Client: My target is the Lrp/AsnC family leucine-responsive transcriptional regulator from Anaerosolibacter carboniphilus, and my binder is a 92-residue minibinder. How does it sit?

Target sequence: MDQIDKKIIELLKEDSRLNFKSIGEQIHMTGQAVGNRIRKLEDKRIIERYTIQLDTQKQGLISAYITLLMKSNDHYRVRQFVQEKSEIVDAVRISGEGCYILKVEVESHDDLNELCDQALEFANYRINIITERIK

Starting binder: HVDRPRLEREFKAAFESAGRRLGAEPLASETFGLLAIVMRANPDDSAEQIRQDFLALFDYFLRRARDAGKATDQQVRDLMAEAERLGERAVQ

Here is the predicted structure of the unmutated complex.
């Protein structure tokens, strides 16, 4: 990955809807040359996917982080739980024994409570409510 | 040991009072529900940590009330100052 690729990525990080011609104008390349580089970055999975970021507060959603402390070494159970629950919008395994962090988006505190009750079957947990997004 | 039921009652009353004063009772009730969940999920937290969670969630409630047109910037500042004083007294 060279400096041209890095500039293209930085522009896409700020606005992924920029067309190739617009990117090319900023970095002195043709739209076709930009498009070829972007396709290569996608083929190599350097660009993994495109998505959107919503303001969950304006959507009436509650955002929270749930830290899971597994009761056993059954990591398959966590993977299944994460895949089954659309409320879980991000999930990572972290350093430490049997630790995961989930980011969840739910419509009510009752929904959050239900999700946590289900997780209690295989993990203890801690919860932090996201009260403000800084970046 | 921390008297968690007393803290929960006092903080619930704070949310309810602010909700009534702003005409934002559903939002206040929902946000207190979040505090109750956090307190239950984090049973080993100190009174100081519980106070910080209360203040963070109370601020969250006030900002949402303001964004919904239920509170002015001045009301947010005044009610937040009241919550800070209540939080200090509650954990003495």
């Amino acid at each position: 990955m060279d400096q041209i690729d890095k500039k293209i990525i930085e522009l896409l990080k700020e606005d992924s809807r920029l067309n190739f011609k617009s990117i090319g104008e900023q970095i002195h390349m043709t739209g076709q040359a930009v498009g070829n580089r972007i396709r290569k970055l996608e083929d190599k999975r350097i660009i993994e996917r495109y998505t959107i970021q919503l303001d969950t507060q304006k959507q009436g959603l509650i955002s929270a982080y749930i830290t899971l402390l597994m009761k056993s070494n059954d990591h398959y159970r966590v993977r299944q739980f994460v895949q089954e629950k659309s409320e879980i919008v991000d999930a990572v395994r972290i350093s430490g024994e049997g630790c995961y962090i989930l980011k969840v988006e739910v419509e009510s505190h009752d929904d959050l409570n239900e999700l946590c009750d289900q997780a209690l079957e295989f993990a203890n947990y801690r919860i932090n409510i996201i009260t403000e997004r800084i970046k | 040991h921390v008297d968690r039921p007393r803290l929960e009652r006092e903080f619930k009353a704070a949310f309810e009072s602010a909700g009534r004063r702003l005409g934002a009772e559903p939002l206040a009730s929902e946000t207190f529900g979040l505090l109750a969940i956090v307190m239950r999920a984090n049973p080993d937290d100190s009174a100081e940590q519980i106070r910080q969670d209360f203040l963070a969630l109370f601020d969250y409630f006030l900002r949402r009330a303001r964004d919904a047109g239920k509170a002015t910037d001045q009301q947010v500042r005044d009610l937040m100052a009241e919550a800070e004083r209540l939080g200090e007294r509650a954990v003495q």

Consultant: The structures and binding outcomes here are all computed, not measured. Binder helix 2 lays Glu30, Leu34, Ile37, Val38 and Ala41 across the target's helical His109, Leu112 and Asn113 and its strand residues Ile62, Tyr125, Ile127 and Ile129. In the following loop, Asn42 hydrogen-bonds to the backbone of target Ile127, and Asp45 pairs with target Arg126. From helix 3, Leu57 meets target Ile129, while Tyr60 and Arg63 reach target Thr131.

Client: Does Ile37Val + Ala41Gly + Tyr60Phe compromise binding relative to the start?

Consultant: No, it is a predicted improvement and becomes the current lead. Val37 keeps target His109 and Leu112, trading Asn113 for Ile127. Gly41 only grazes the strand that alanine rested on. Phe60, lacking the hydroxyl, keeps target Thr131 and adds Gln57. Smaller side chains may let helix 2 settle better, but no swap can be credited alone.

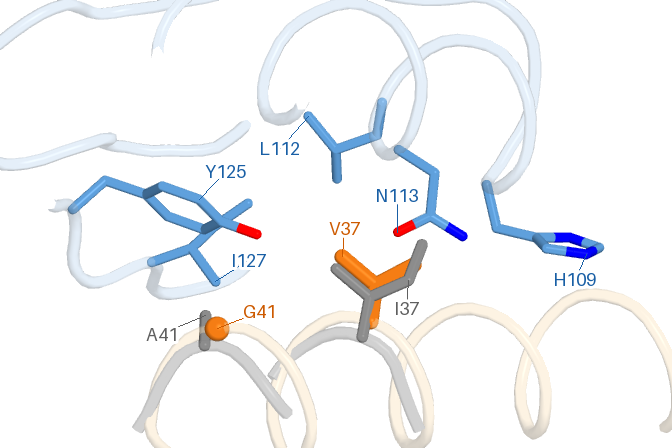
Ile37Val and Ala41Gly near target His109, Leu112 and Ile127, with old side chains gray, new ones orange and target residues blue. Dashes in these pictures mark polar contacts in a single prediction; only those that persist from model to model count as bonds in the text.

Client: How does Glu30Gln + Arg40Leu compare with the current lead?

Consultant: It probably underperforms badly. Glu30 hydrogen-bonds to target His109, including its backbone, whereas neutral glutamine hardly reaches it. Leucine cannot reproduce Arg40's hydrogen bond to target Asn113 or salt bridge with Asp117. Helix 2 seems to lose two polar anchors.

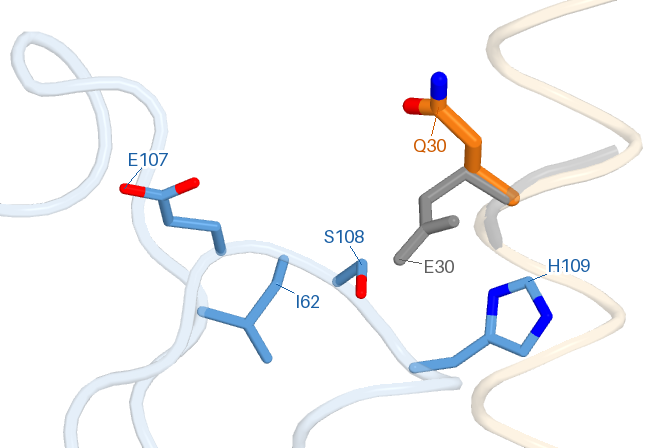
Glu30Gln beside target Ser108 and His109.

Client: Up, down or flat for Leu57Tyr + Phe60Trp + Arg64Val?

Consultant: Sharply down, in the prediction. These helix 3 residues normally meet target Ile129, Thr131 and Gln57. The variant has no reliable docked position, so crowding by the larger rings is only a guess.

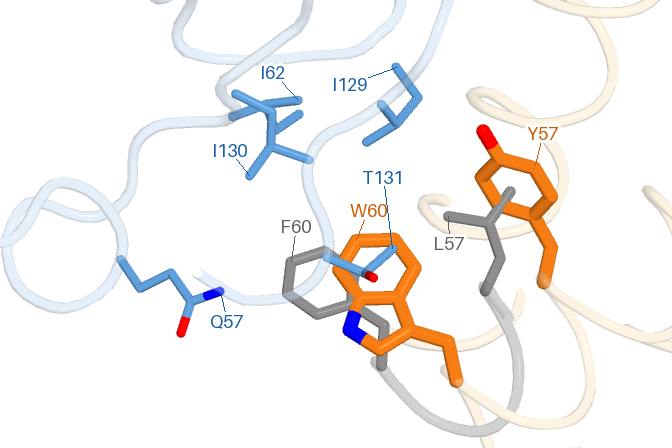
Phe60Trp and Leu57Tyr near target Gln57, Ile129 and Thr131.

Client: True or false: Leu34Ala + Arg63Lys would favor binding.

Consultant: False; it is expected to disfavor it strongly. Leu34 spans target Ile62, His109 and Ile129, but alanine reaches only Ile129, probably leaving a hydrophobic gap. Lys63 keeps arginine's charge yet loses its hydrogen bond to the backbone of target Thr131.

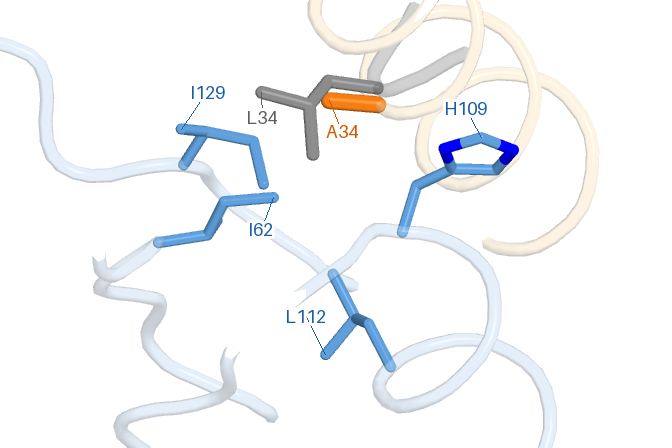
Leu34Ala among target Ile62, His109 and Ile129.

Client: Is binding enhanced by Glu30Ser + Gly33Thr + Gly41Trp?

Consultant: No, modelled binding is greatly diminished. Trp41 gains target Asn113, Cys116, Asp117, Tyr125 and Ile127, and Thr33 leans on His109. But short Ser30 forfeits glutamate's hydrogen bonds, and binder Leu34 and Val37 leave target His109. The added bulk may displace helix 2.

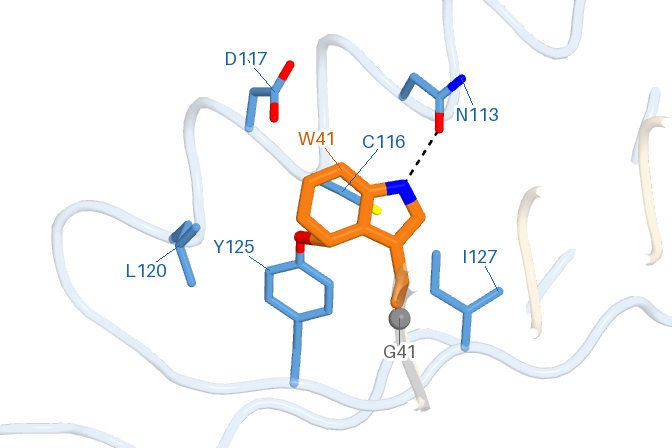
Gly41Trp near target Cys116, Asp117 and Tyr125.

Client: Is Glu30Asp + Val37Ile + Phe60Leu likely to make the binder stickier?

Consultant: No, it is predicted to be much less sticky. Aspartate keeps the charge but, a carbon shorter, loses the hydrogen bonds to target His109, suggesting that reach matters. Leu60 loses target Gln57. Ile37 regains target Asn113, evidently without compensating.

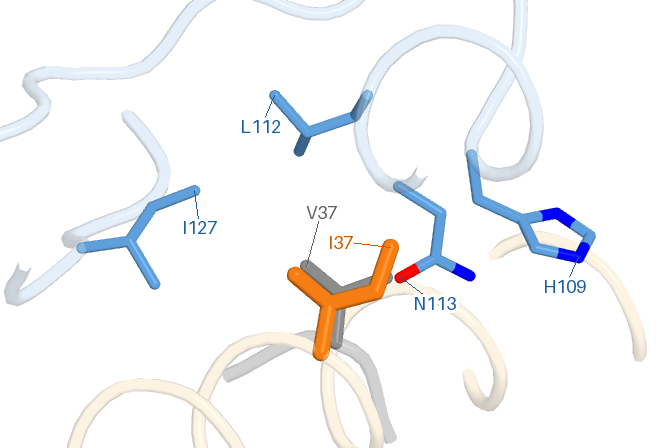
Val37Ile beside target His109, Leu112, Asn113 and Ile127.

Client: Does Val37Leu + Arg40Met + Asp67Ser compromise binding?

Consultant: Yes, it is predicted to. Leu37 exchanges target His109 for Asn113. Methionine is long but uncharged, and loses Arg40's bonds to target Asn113 and Asp117. Position 67, on helix 3, has no lasting target contact either way.

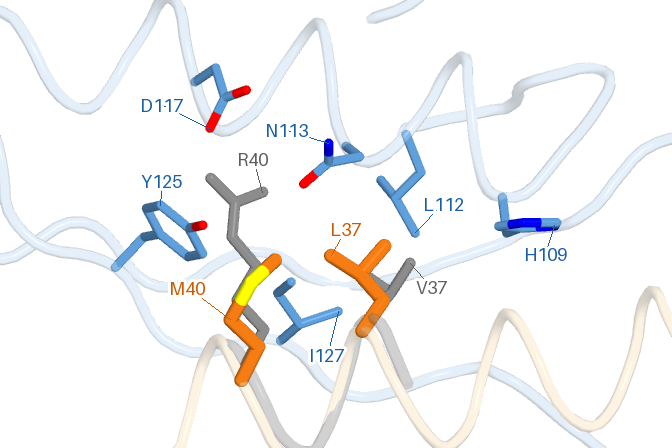
Val37Leu and Arg40Met near target His109, Asn113 and Asp117.

Client: How do you rate Val37Phe + Arg40Glu against the current lead?

Consultant: It probably falls far short, and no trustworthy pose emerges. Glutamate would put a negative charge by target Asp117, and phenylalanine may not fit valine's place against Leu112, though both explanations are inferences.

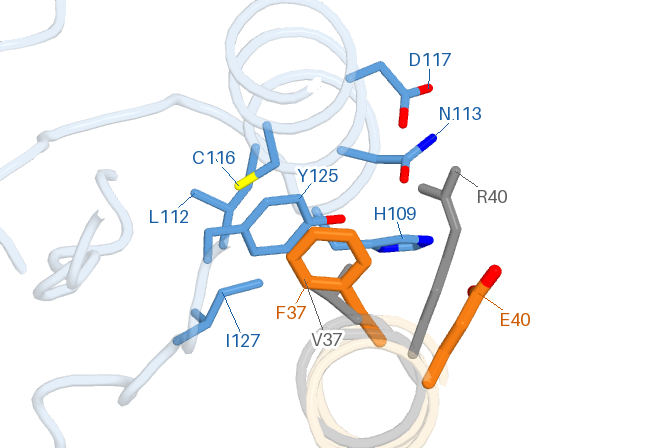
Val37Phe and Arg40Glu near target Leu112 and Asp117.

Client: Up, down or flat for Gly33Thr + Phe60Gln?

Consultant: Steeply down, as computed. Thr33 presses on target His109, which glycine only brushes, and binder Glu30 loses its hydrogen bonds there, perhaps crowded out. Polar Gln60 keeps target Thr131 but loses the ring's contact with Gln57.

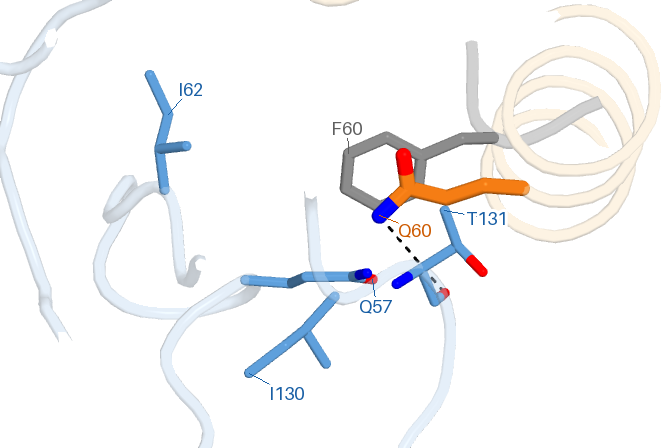
Phe60Gln near target Gln57 and Thr131.

Client: True or false: Leu57Phe + Arg64Lys would favor binding.

Consultant: False; predicted binding is far weaker. Phe57 keeps target Ile129 and adds Thr131, while Lys64 loses arginine's packing against target Gln57. Either that loss or an awkward fit of the ring could be responsible.

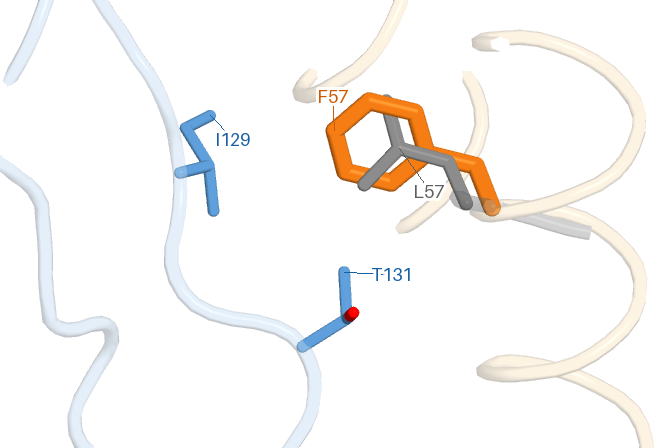
Leu57Phe beside target Ile129 and Thr131.

Client: Does Gly33Asn + Gly41Val + Arg63Asn enhance binding?

Consultant: No, it is expected to diminish it greatly. Asn33 meets target His109 and Val41 meets Tyr125 and Ile127, but binder Val37 loses target His109 and Ile127. Filling both glycine sites may prop the helix away. Asn63 also drops the hydrogen bond to target Thr131.

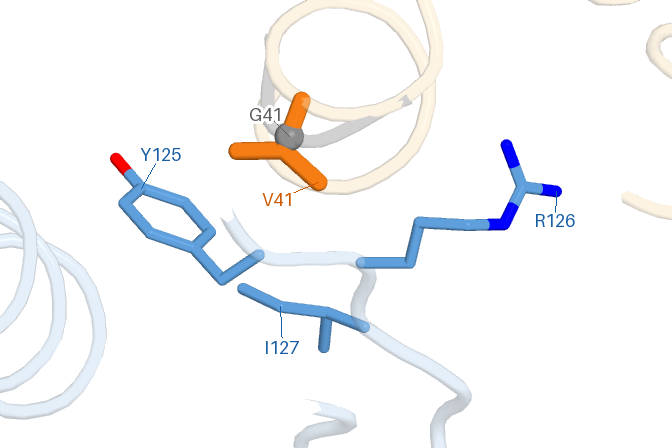
Gly41Val against target Tyr125, Arg126 and Ile127.

Client: Would Glu30Lys + Asp45Leu + Phe60Leu make it stickier?

Consultant: No, far less sticky in the model. Lys30 reverses the charge and loses the hydrogen bonds to target His109. Leu45 gives up the salt bridge with target Arg126, although binder Asp44 takes it over. Leu60 again misses target Gln57.

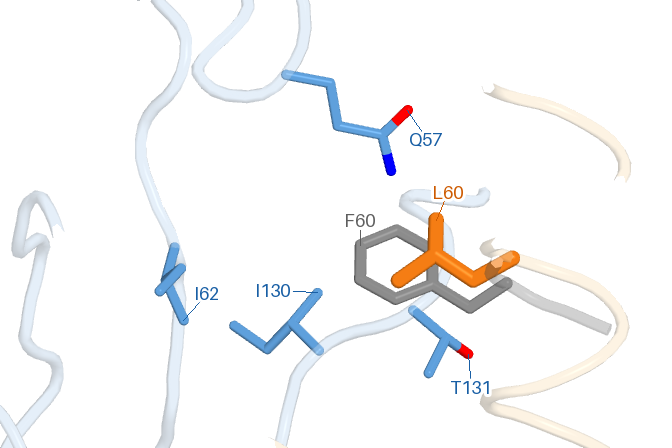
Phe60Leu near target Gln57 and Thr131.

Client: Does Ala56His + Arg64Ile compromise binding?

Consultant: Yes, predicted binding falls. On helix 3, His56 skims target Thr131 as alanine does, and Ile64 still rests on Gln57. Binder Val37 loses target Ile127, but the contacts offer no clear explanation.

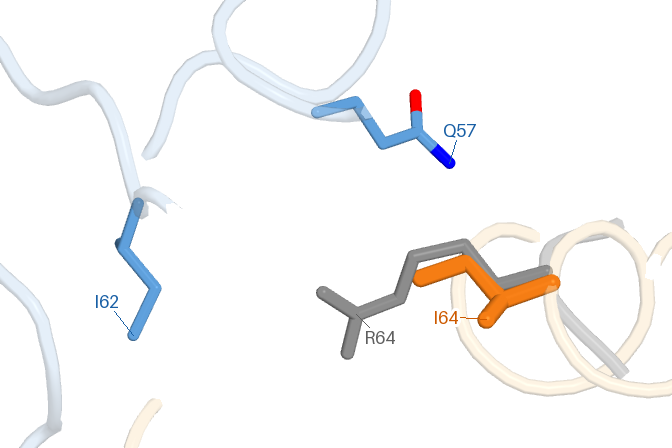
Arg64Ile near target Gln57 and Ile62.

Client: How does Pro43Ser + Asp73Glu measure up?

Consultant: It probably outperforms the current lead, and replaces it. Neither position, in the loop and helix 4 respectively, holds a target contact before or after. Binder Val37 shifts from target Ile127 to Asn113, which hardly explains the gain. An effect on the binder's own shape or flexibility is possible.

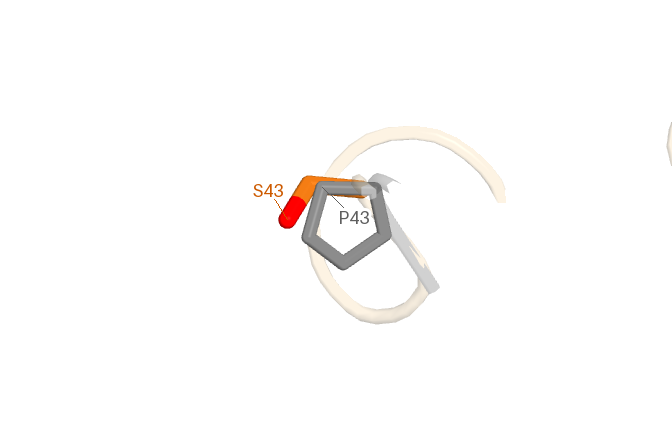
Pro43Ser, with no target residue close enough to be drawn.

Client: Up, down or flat for Leu34Phe + Val38Pro?

Consultant: Far down, by prediction. Phe34 spreads onto target Val106, Ser108 and Leu112 but loses Ile129, and binder Val37 leaves target His109. Pro38 adds target Ile127 to valine's Ile129, yet lacks the backbone NH for a helical hydrogen bond and may distort helix 2.

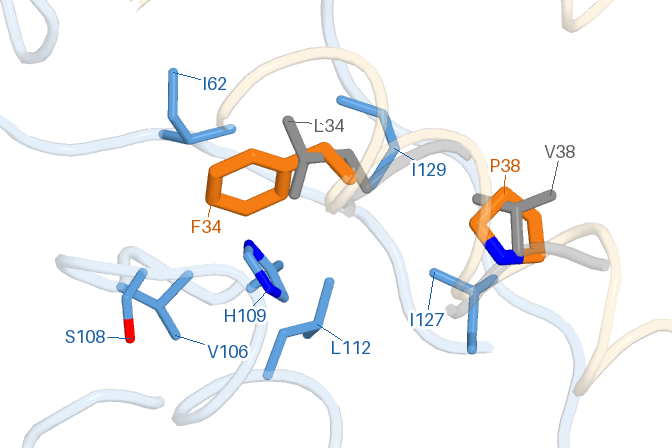
Leu34Phe and Val38Pro near target Ile62, Leu112, Ile127 and Ile129.

Client: True or false: Val37Ile + Arg40Pro + Gln75Glu would favor binding.

Consultant: False; modelled binding suffers heavily. Ile37 matches valine's contacts, and position 75, on helix 4, stays clear of the target. Pro40 is the likeliest cause, since it erases the bonds to target Asn113 and Asp117 and may strain the helix.

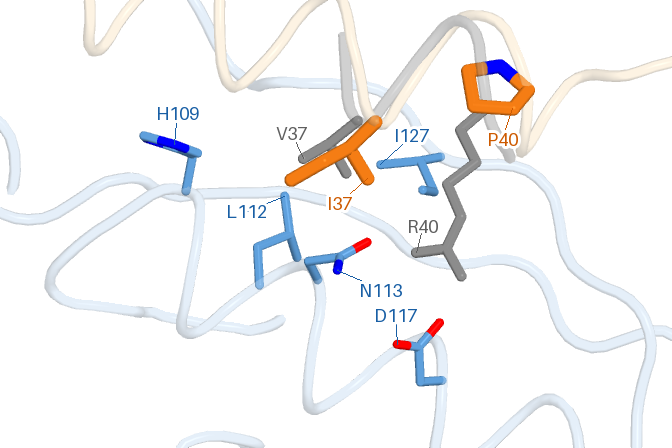
Val37Ile and Arg40Pro near target Leu112, Asn113 and Asp117.

Client: Which design is best overall?

Consultant: The one carrying Ile37Val + Ala41Gly + Pro43Ser + Tyr60Phe + Asp73Glu. It is predicted to bind far better than the start, with a confidently modelled interface.

Final binder: HVDRPRLEREFKAAFESAGRRLGAEPLASETFGLLAVVMRGNSDDSAEQIRQDFLALFDFFLRRARDAGKATEQQVRDLMAEAERLGERAVQ

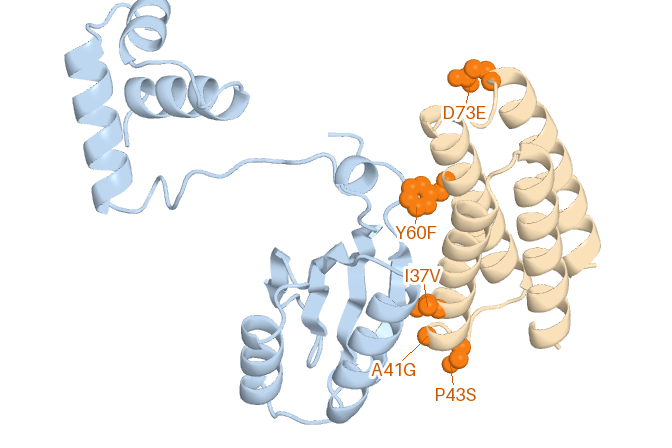
The whole final complex, target pale blue and binder pale orange, with side chains that differ from the start as orange spheres.

Client: So what does this target want?

Consultant: The predictions favor a moderately sized hydrophobic center: binder Leu34, Val37, Val38 and Leu57 against target Ile62, His109, Leu112 and Ile129, with Phe60 on target Gln57, Ile62 and Thr131. Around it they favor polar groups with the right reach and charge: Glu30 for target His109, Arg40 for Asn113 and Asp117, Asp45 for Arg126, and Asn42 and Arg63 for the backbones of Ile127 and Thr131. Glycine appears to suit binder positions 33 and 41.

They argue against bulk at those glycines, rings at 34, 37 or 57, prolines in helix 2, and even conservative replacements for Glu30, Arg63 or Arg64. Because the swaps always come in groups, each preference is an inference, but extra contacts repeatedly fail to improve predicted binding when existing ones are lost.